# Tuning a minibinder against an alpha/beta hydrolase

Target, an alpha/beta hydrolase or one domain of it: MTTNKPATQLLFLPGLGNSDANHWQSLWALKRPNSLRFQPGSWDEPNLTDWLQALDTAIDEAEAPVLLVAHSLSCLLVAHWVQEANSSDERAHRLAQVSGALLVAVPDPGAKAFPPEASGFRNPPARPLPFPALVVASSDDPYATTAYAQQQAAAWQADFVDVGACGHINAASQLGEWPQGWALLEALA

Starting minibinder, 84 residues: MTRRERRSRRLRIAAIIYAIEGSRESSDEEVVFEYILRRLREDGYSDDFIFDTFEEAYGNDESDNEYIQLLIAAYRLLRRRMGR

Co-folded model of the target and the binder:
């Protein structure tokens, strides 16, 4: 029996500085040829309004519901973006196109290490996300304690997992295709 | 999404988490399976619901992902134990 359900597309949301070719997000994009990647105006001087518009644009390009795959700063973007859904009917419609979110390495905006150029992303809304979400934390992440990440997951009513000592879960973590994360993504879908 | 679909998704996420945790402690598939099953029961899932969820997710699955392979193996072990 063929299903009438459209296939979900992955929408990758890299953090500050983009994700290079060795980043797990980039390797996952190679495994899913119909995936999408948002394109803000600057990776190194992040502007919240610009990044919100870039996410809107990427969702508008999707041909099916999207599963958001966010890393670091873009985890905060997702929370801001959900809050902005009440600002127009167009954003409310886009919100309905999101089937879930994998939120990897959520940074603590209050941490000393938080980049000052990302100050516009501080104070992410602490409200339930209107889609299934999974927060994935690393026990030695320099940008957030696991206690912070777990607390933020609770505020978002997201599920939470600590994957052990994986640094900032970026290219320097040398995760390759990151089998743990891929399995978590598949379970979330 | 239905209530059943939400419960099933939550179970699948928990099962992966427990496979990750269990595989850190043992390479023995049966030991990891027993850990996964115990933790899912502690979460309040019935054996029938665990089986139905695993059958739907892993019953016809093949994967080169090591954690999915553990869950496929766990499904096969559960199937044998329940006589299904």
């Amino acid at each position: 029996m063929t299903t009438n359900k459209p296939a979900t597309q992955l929408l990758f949301l890299p953090g500050l500085g983009n994700s290079d070719a060795n980043h797990w997000q980039s390797l996952w994009a190679l495994k899913r040829p119909n995936s999408l990647r948002f394109q803000p105006g600057s990776w190194d001087e992040p502007n919240l309004t610009d990044w919100l518009q870039a996410l809107d644009t990427a969702i508008d390009e999707a041909e099916a519901p999207v599963l958001l795959v966010a890393h670091s700063l873009s985890c905060l973007l997702v929370a801001h973006w959900v809050q902005e859904a009440n600002s127009s009917d167009e954003r409310a419609h886009r919100l309905a196109q999101v089937s879930g979110a994998l939120l990897v390495a959520v940074p603590d905006p209050g941490a000393k290490a938080f980049p000052p150029e990302a100050s516009g992303f501080r104070n992410p809304p602490a409200r339930p996300l209107p889609f299934p979400a999974l927060v994935v934390a690393s026990s030695d992440d320099p940008y957030a304690t696991t206690a912070y990440a777990q607390q933020q997951a609770a505020a978002w009513q997201a599920d939470f997992v600590d994957v052990g000592a994986c640094g900032h879960i970026n290219a320097a973590s040398q995760l390759g295709e990151w089998p743990q994360g891929w399995a978590l993504l598949e379970a979330l879908a | 999404m239905t209530r059943r679909e939400r419960r099933s998704r939550r179970l699948r996420i928990a099962a992966i988490i427990y496979a990750i945790e269990g595989s850190r402690e043992s390479s023995d598939e049966e030991v990891v399976f027993e850990y996964i099953l115990r933790r899912l029961r502690e979460d309040g899932y019935s054996d029938d619901f665990i089986f139905d969820t695993f059958e739907e997710a892993y019953g016809n699955d093949e994967s080169d992902n090591e954690y999915i392979q553990l869950l496929i193996a766990a499904y096969r072990l559960l199937r044998r134990r329940m006589g299904r």

The site is largely hydrophobic. The target offers a helical stretch from Pro179 to Leu188, flanked by strand residues Leu134, Asp159 and Val161 and loop residues Pro132 and Val163. The binder lays helix 1 across this surface, while its loop residue Asn65 and helix 4 sit near target Pro179 and Ala183.

All structures here are predicted, and every effect on binding is a computed judgement of the interface, not a measurement. Each trial mutates the best design so far, the incumbent, and is compared with it.

## Trial 1: Arg12 to Tyr

Mutating Arg12 to Tyr leaves the ranking about level, so the start remains the incumbent. This helix 1 arginine hydrogen-bonds to the backbone of target Ala187 and Ala189, whereas tyrosine only grazes Ala187. Contacts shift elsewhere too, and new ones from binder Ile20 and Arg24 may compensate.

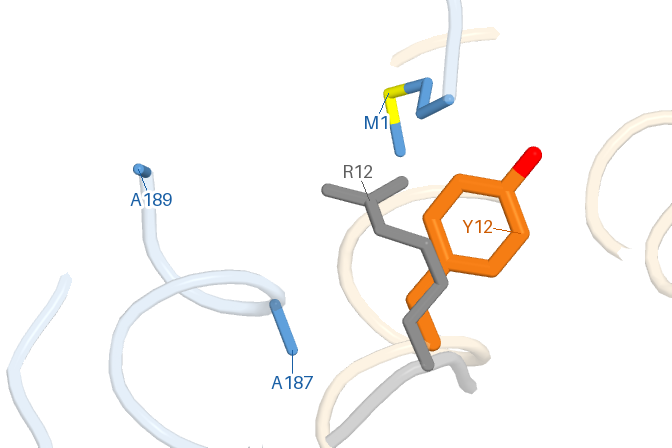
Arg12 to Tyr, with the old side chain gray, the new one orange, and target Met1, Ala187 and Ala189 blue. These views use one predicted model apiece and draw its polar contacts as dashes; the description keeps to bonds found in a majority of the models.

## Trial 2: Arg9 to Phe and Ile13 to Leu

Together, Arg9 to Phe and Ile13 to Leu make a far poorer predicted binder. The original helix 1 pair covers target Pro132, Leu134, Ala187 and Leu188. The variant cannot be placed reliably, and neither mutation can be blamed alone.

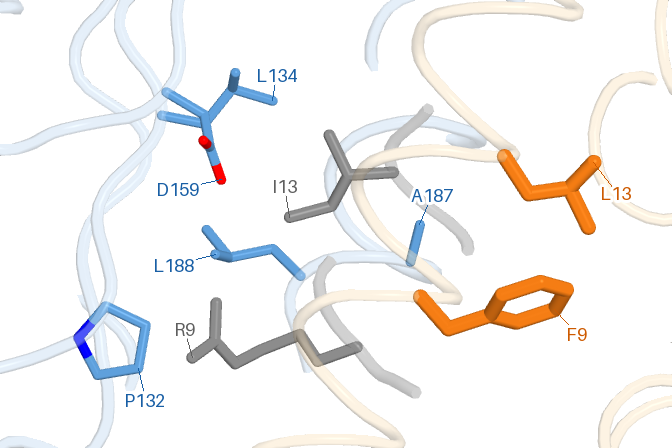
Arg9 to Phe and Ile13 to Leu, overlaid on the earlier pose near target Pro132, Leu134 and Leu188.

## Trial 3: Arg9 to Trp

Arg9 to Trp ranks lower. Tryptophan keeps the contacts with target Pro132 and Leu188, reaches Asp159 and hydrogen-bonds to the Ala187 backbone. These added contacts do not explain the loss.

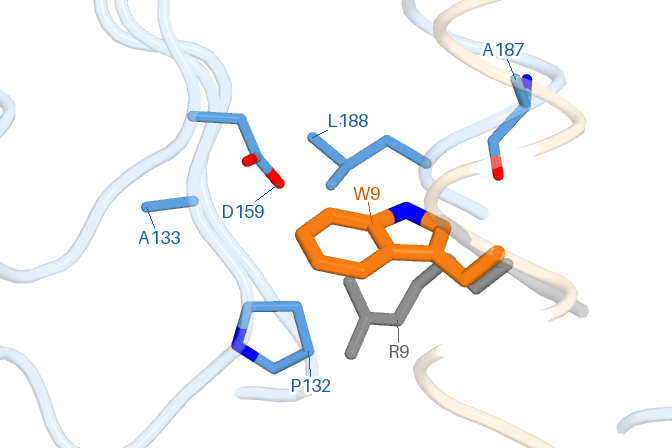
Arg9 to Trp beside target Pro132, Asp159, Ala187 and Leu188.

## Trial 4: Arg24 to Ile

Arg24 to Ile brings a large predicted loss. From helix 1, arginine hydrogen-bonds to the backbone of target Val163. An isoleucine side chain cannot, which may be why the variant finds no dependable pose.

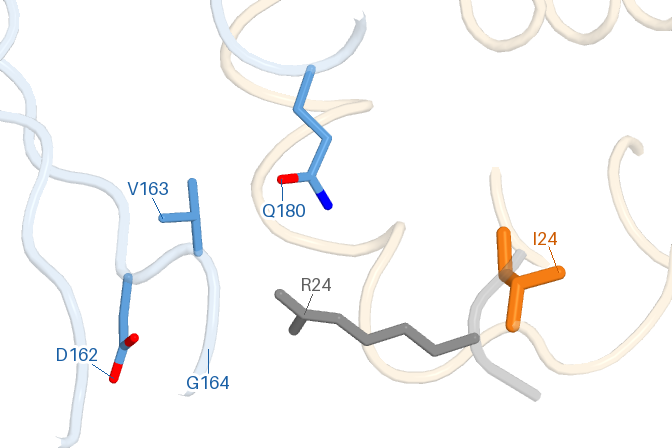
Arg24 to Ile, overlaid on the earlier pose near target Asp162 and Val163.

## Trial 5: Asn65 to Tyr

With Asn65 to Tyr, the design ranks far lower. Tyrosine lies against target Pro179 and Trp182 and hydrogen-bonds to target Lys31, but gives up asparagine's bond to the Pro179 backbone. Binder Arg9 and Arg12 also lose contacts. The new interactions seem a poor exchange.

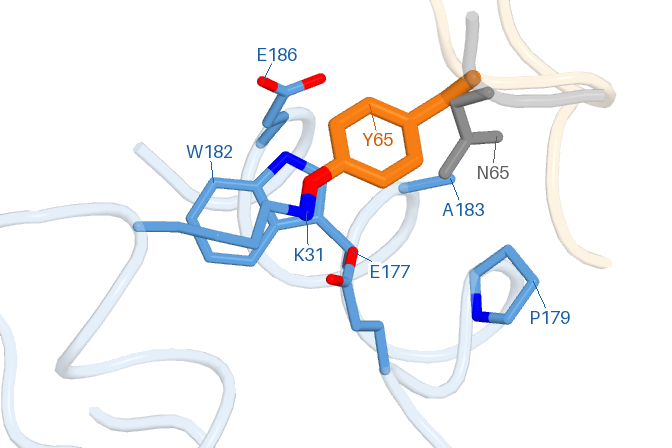
Asn65 to Tyr with target Lys31, Pro179 and Trp182.

## Trial 6: Arg24 to Gln

Arg24 to Gln is roughly neutral in the ranking and is not kept. Glutamine bonds to the target backbone at Asp162 instead of Val163. Set beside the isoleucine result, this suggests that hydrogen bonding matters more here than charge.

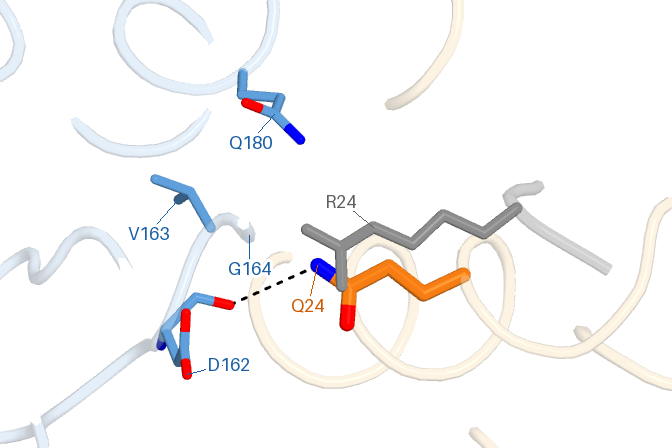
Arg24 to Gln beside target Asp162 and Val163.

## Trial 7: Asn65 to Trp

Asn65 to Trp gives a much poorer predicted binder. The bond to target Pro179 disappears and the pose shifts, with tryptophan against Gln180, Ala183 and Leu184. Binder Ile13, Ile16 and Ile17 all lose contacts, as though the bulky ring displaces helix 1.

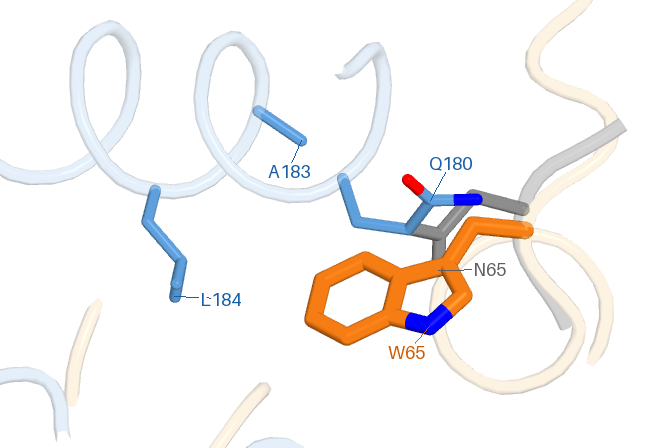
Asn65 to Trp near target Gln180, Ala183 and Leu184, with the old binder overlaid on the new pose.

## Trial 8: Ile16 to Tyr

Ile16 to Tyr ranks far lower. Isoleucine, on helix 1, rests against target Ala183 and Leu184, while the variant's placement is uncertain. There is probably too little room between the helices for an aromatic ring.

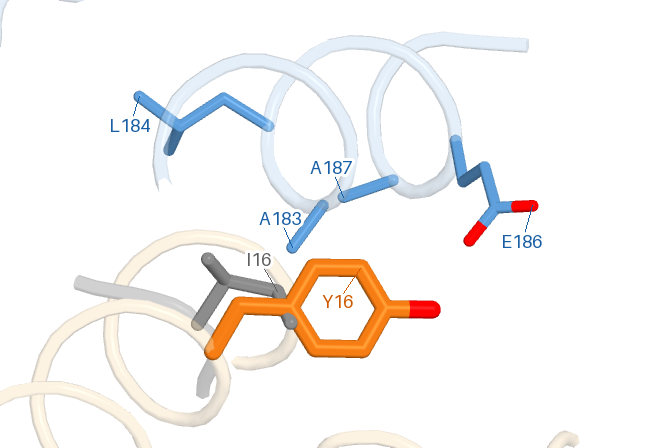
Ile16 to Tyr with target Ala183, Leu184 and Ala187.

## Trial 9: Ile16 to Val

Ile16 to Val is a predicted gain and becomes the incumbent. One carbon smaller, valine still touches target Ala183 and Leu184, and may let the helices settle together more easily. Binder Ile20 gains packing with target Val163, and Asn65 with Pro179, although Arg9 and Arg12 lose some.

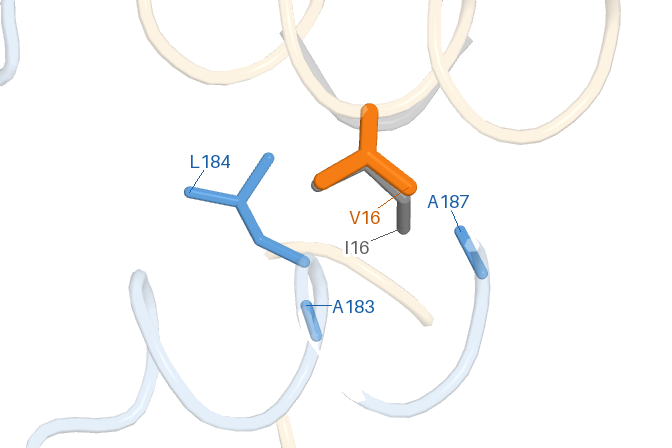
Ile16 to Val with target Ala183, Leu184 and Ala187.

## Trial 10: Ile20 to Trp and Ile68 to His

Combining Ile20 to Trp with Ile68 to His yields a poorer predicted binder. On helix 1, Ile20 touches target Val163, Gln180 and Leu184, of which tryptophan keeps only Gln180. On helix 4, histidine retains target Ala183 and adds Glu186. Bulk at position 20 is a plausible cause, but the mutations are not separated.

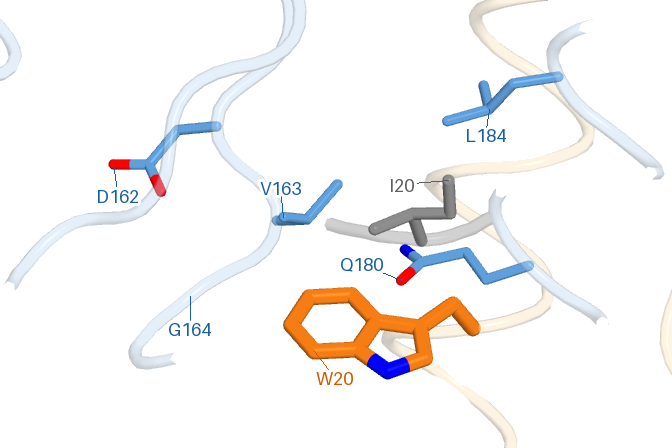
Ile20 to Trp near target Val163, Gln180 and Leu184.

## Trial 11: Ile17 to Val and Asn65 to Ile

Ile17 to Val plus Asn65 to Ile ranks lower. Valine preserves the helix 1 contact with target Val161. Ile65 meets target Trp182 but loses the Pro179 backbone bond. That loss echoes the earlier Asn65 variants, though Val17 may contribute.

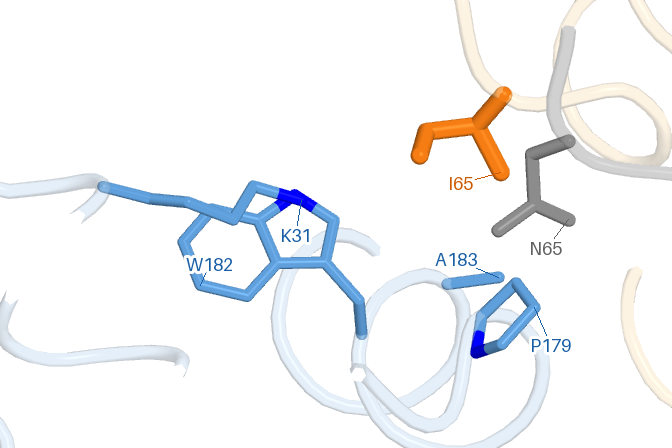
Asn65 to Ile beside target Pro179 and Trp182.

## Trial 12: Arg9 to Met and Asp61 to Val

Arg9 to Met with Asp61 to Val makes a better predicted binder, and both are carried forward. The incumbent's Arg9 touches only target Pro132, while methionine also reaches Leu188, plausibly because a flexible, nonpolar chain suits that patch. Binder loop position 61 has no consistent target contact before or after.

Elsewhere, binder Met1 picks up target Pro132 and binder Arg10 meets target Asp159, while Ile13 and Ile20 shed contacts. Neither mutation can take sole credit.

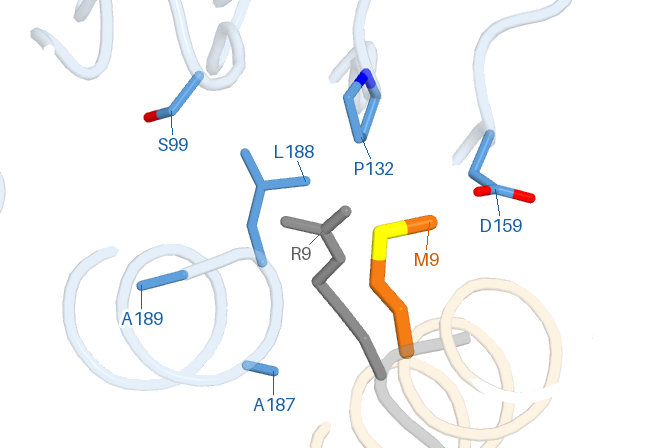
Arg9 to Met near target Pro132, Asp159 and Leu188.

## Trial 13: Asn65 to Thr

Asn65 to Thr is a large predicted loss. Threonine contacts target Pro179 and Trp182 without making the backbone bond. Being small and polar is apparently not enough, and the reach of asparagine's amide probably matters.

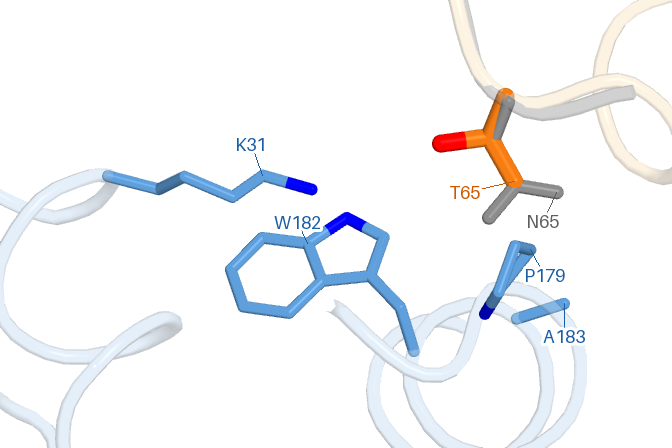
Asn65 to Thr with target Pro179 and Trp182.

## Trial 14: Ile20 to Val

Ile20 to Val ranks higher and takes over as the incumbent. Both side chains sit against target Gln180, and binder Asn65 gains packing with target Pro179. The smaller residue may help that loop seat itself.

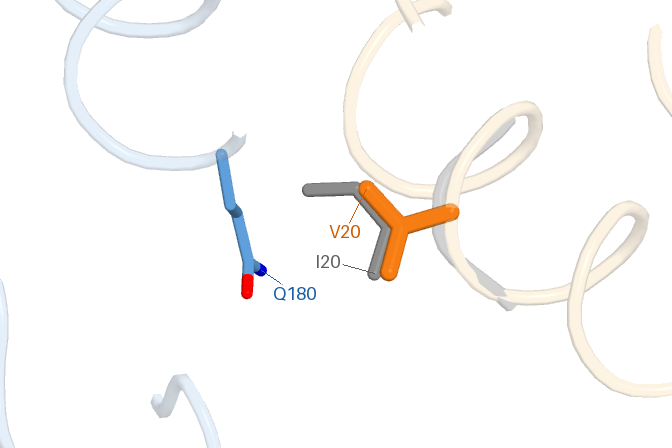
Ile20 to Val beside target Gln180.

## Trial 15: Arg12 to Tyr

On this incumbent, Arg12 to Tyr ranks far lower. Tyrosine again forfeits the backbone bonds to target Ala187 and Ala189 and only brushes Ala187. This time the pose shifts. Binder Ile13 and Val16 gain contacts, but binder Met1 leaves target Pro132 and Arg10 loses its salt bridge to target Asp159. The mutation was neutral in the starting design, so the present arrangement seems to depend more on the arginine.

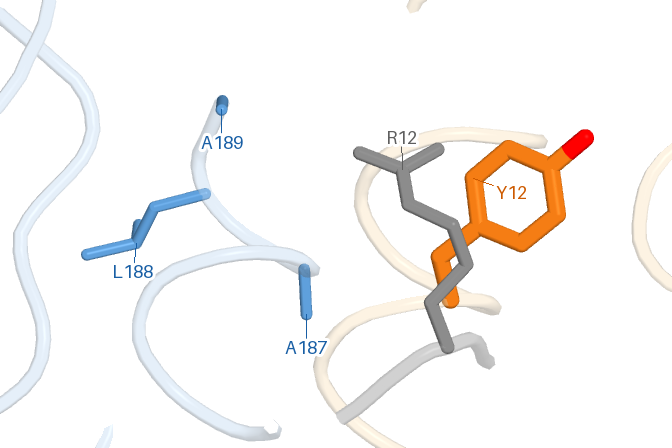
Arg12 to Tyr near target Ala187, Leu188 and Ala189.

## Trial 16: Glu62 to Met

Glu62 to Met leaves the ranking essentially unchanged and is not kept. This loop glutamate only skims target Met1 and Thr2, and methionine makes no lasting contact, so there is probably little to gain or lose.

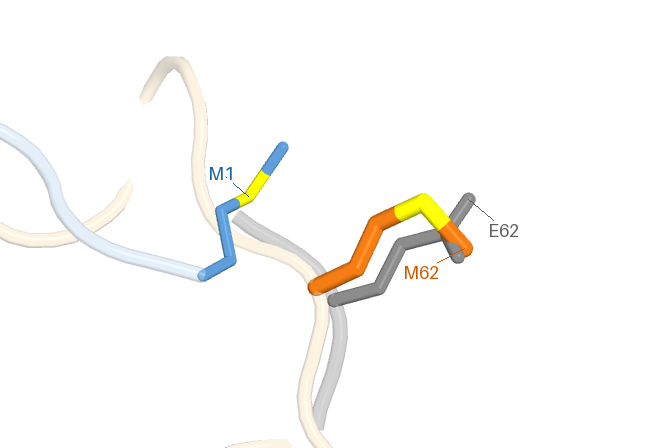
Glu62 to Met near target Met1.

## The final design

The best design comes from trial 14 and carries Arg9 to Met, Ile16 to Val, Ile20 to Val and Asp61 to Val. It is a far better predicted binder than the start. Its interface is modelled with confidence, and binder Val61 now touches target Thr3.

Final sequence: MTRRERRSMRLRIAAVIYAVEGSRESSDEEVVFEYILRRLREDGYSDDFIFDTFEEAYGNVESDNEYIQLLIAAYRLLRRRMGR

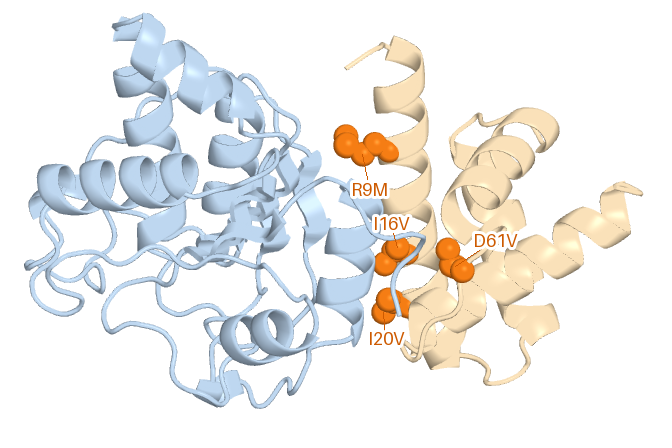
The final complex, with the target pale blue, the binder pale orange and the side chains that differ from the start as orange spheres.

## What this target wants from a binder

The predictions favor modestly sized hydrophobic side chains along binder helix 1: valine at 16 against target Ala183 and Leu184, and valine at 20 against Gln180. Binder Ile13 and Ile17 cover target Leu134 and Val161. Methionine at 9 fits target Pro132 and Leu188, though its gain is shared with Val61.

Around that core, they favor hydrogen bonds to the target's backbone: Asn65 to Pro179, Arg12 to Ala187 and Ala189, and a donor such as arginine or glutamine at 24, at least in the starting design. Binder Arg10 adds a salt bridge to target Asp159, and Tyr67 and Ile68 rest on the target helix.

They disfavor aromatic bulk at binder positions 9, 16 and possibly 20, and every replacement tried for Asn65. Above all, avoid trading a backbone hydrogen bond for extra nonpolar contact.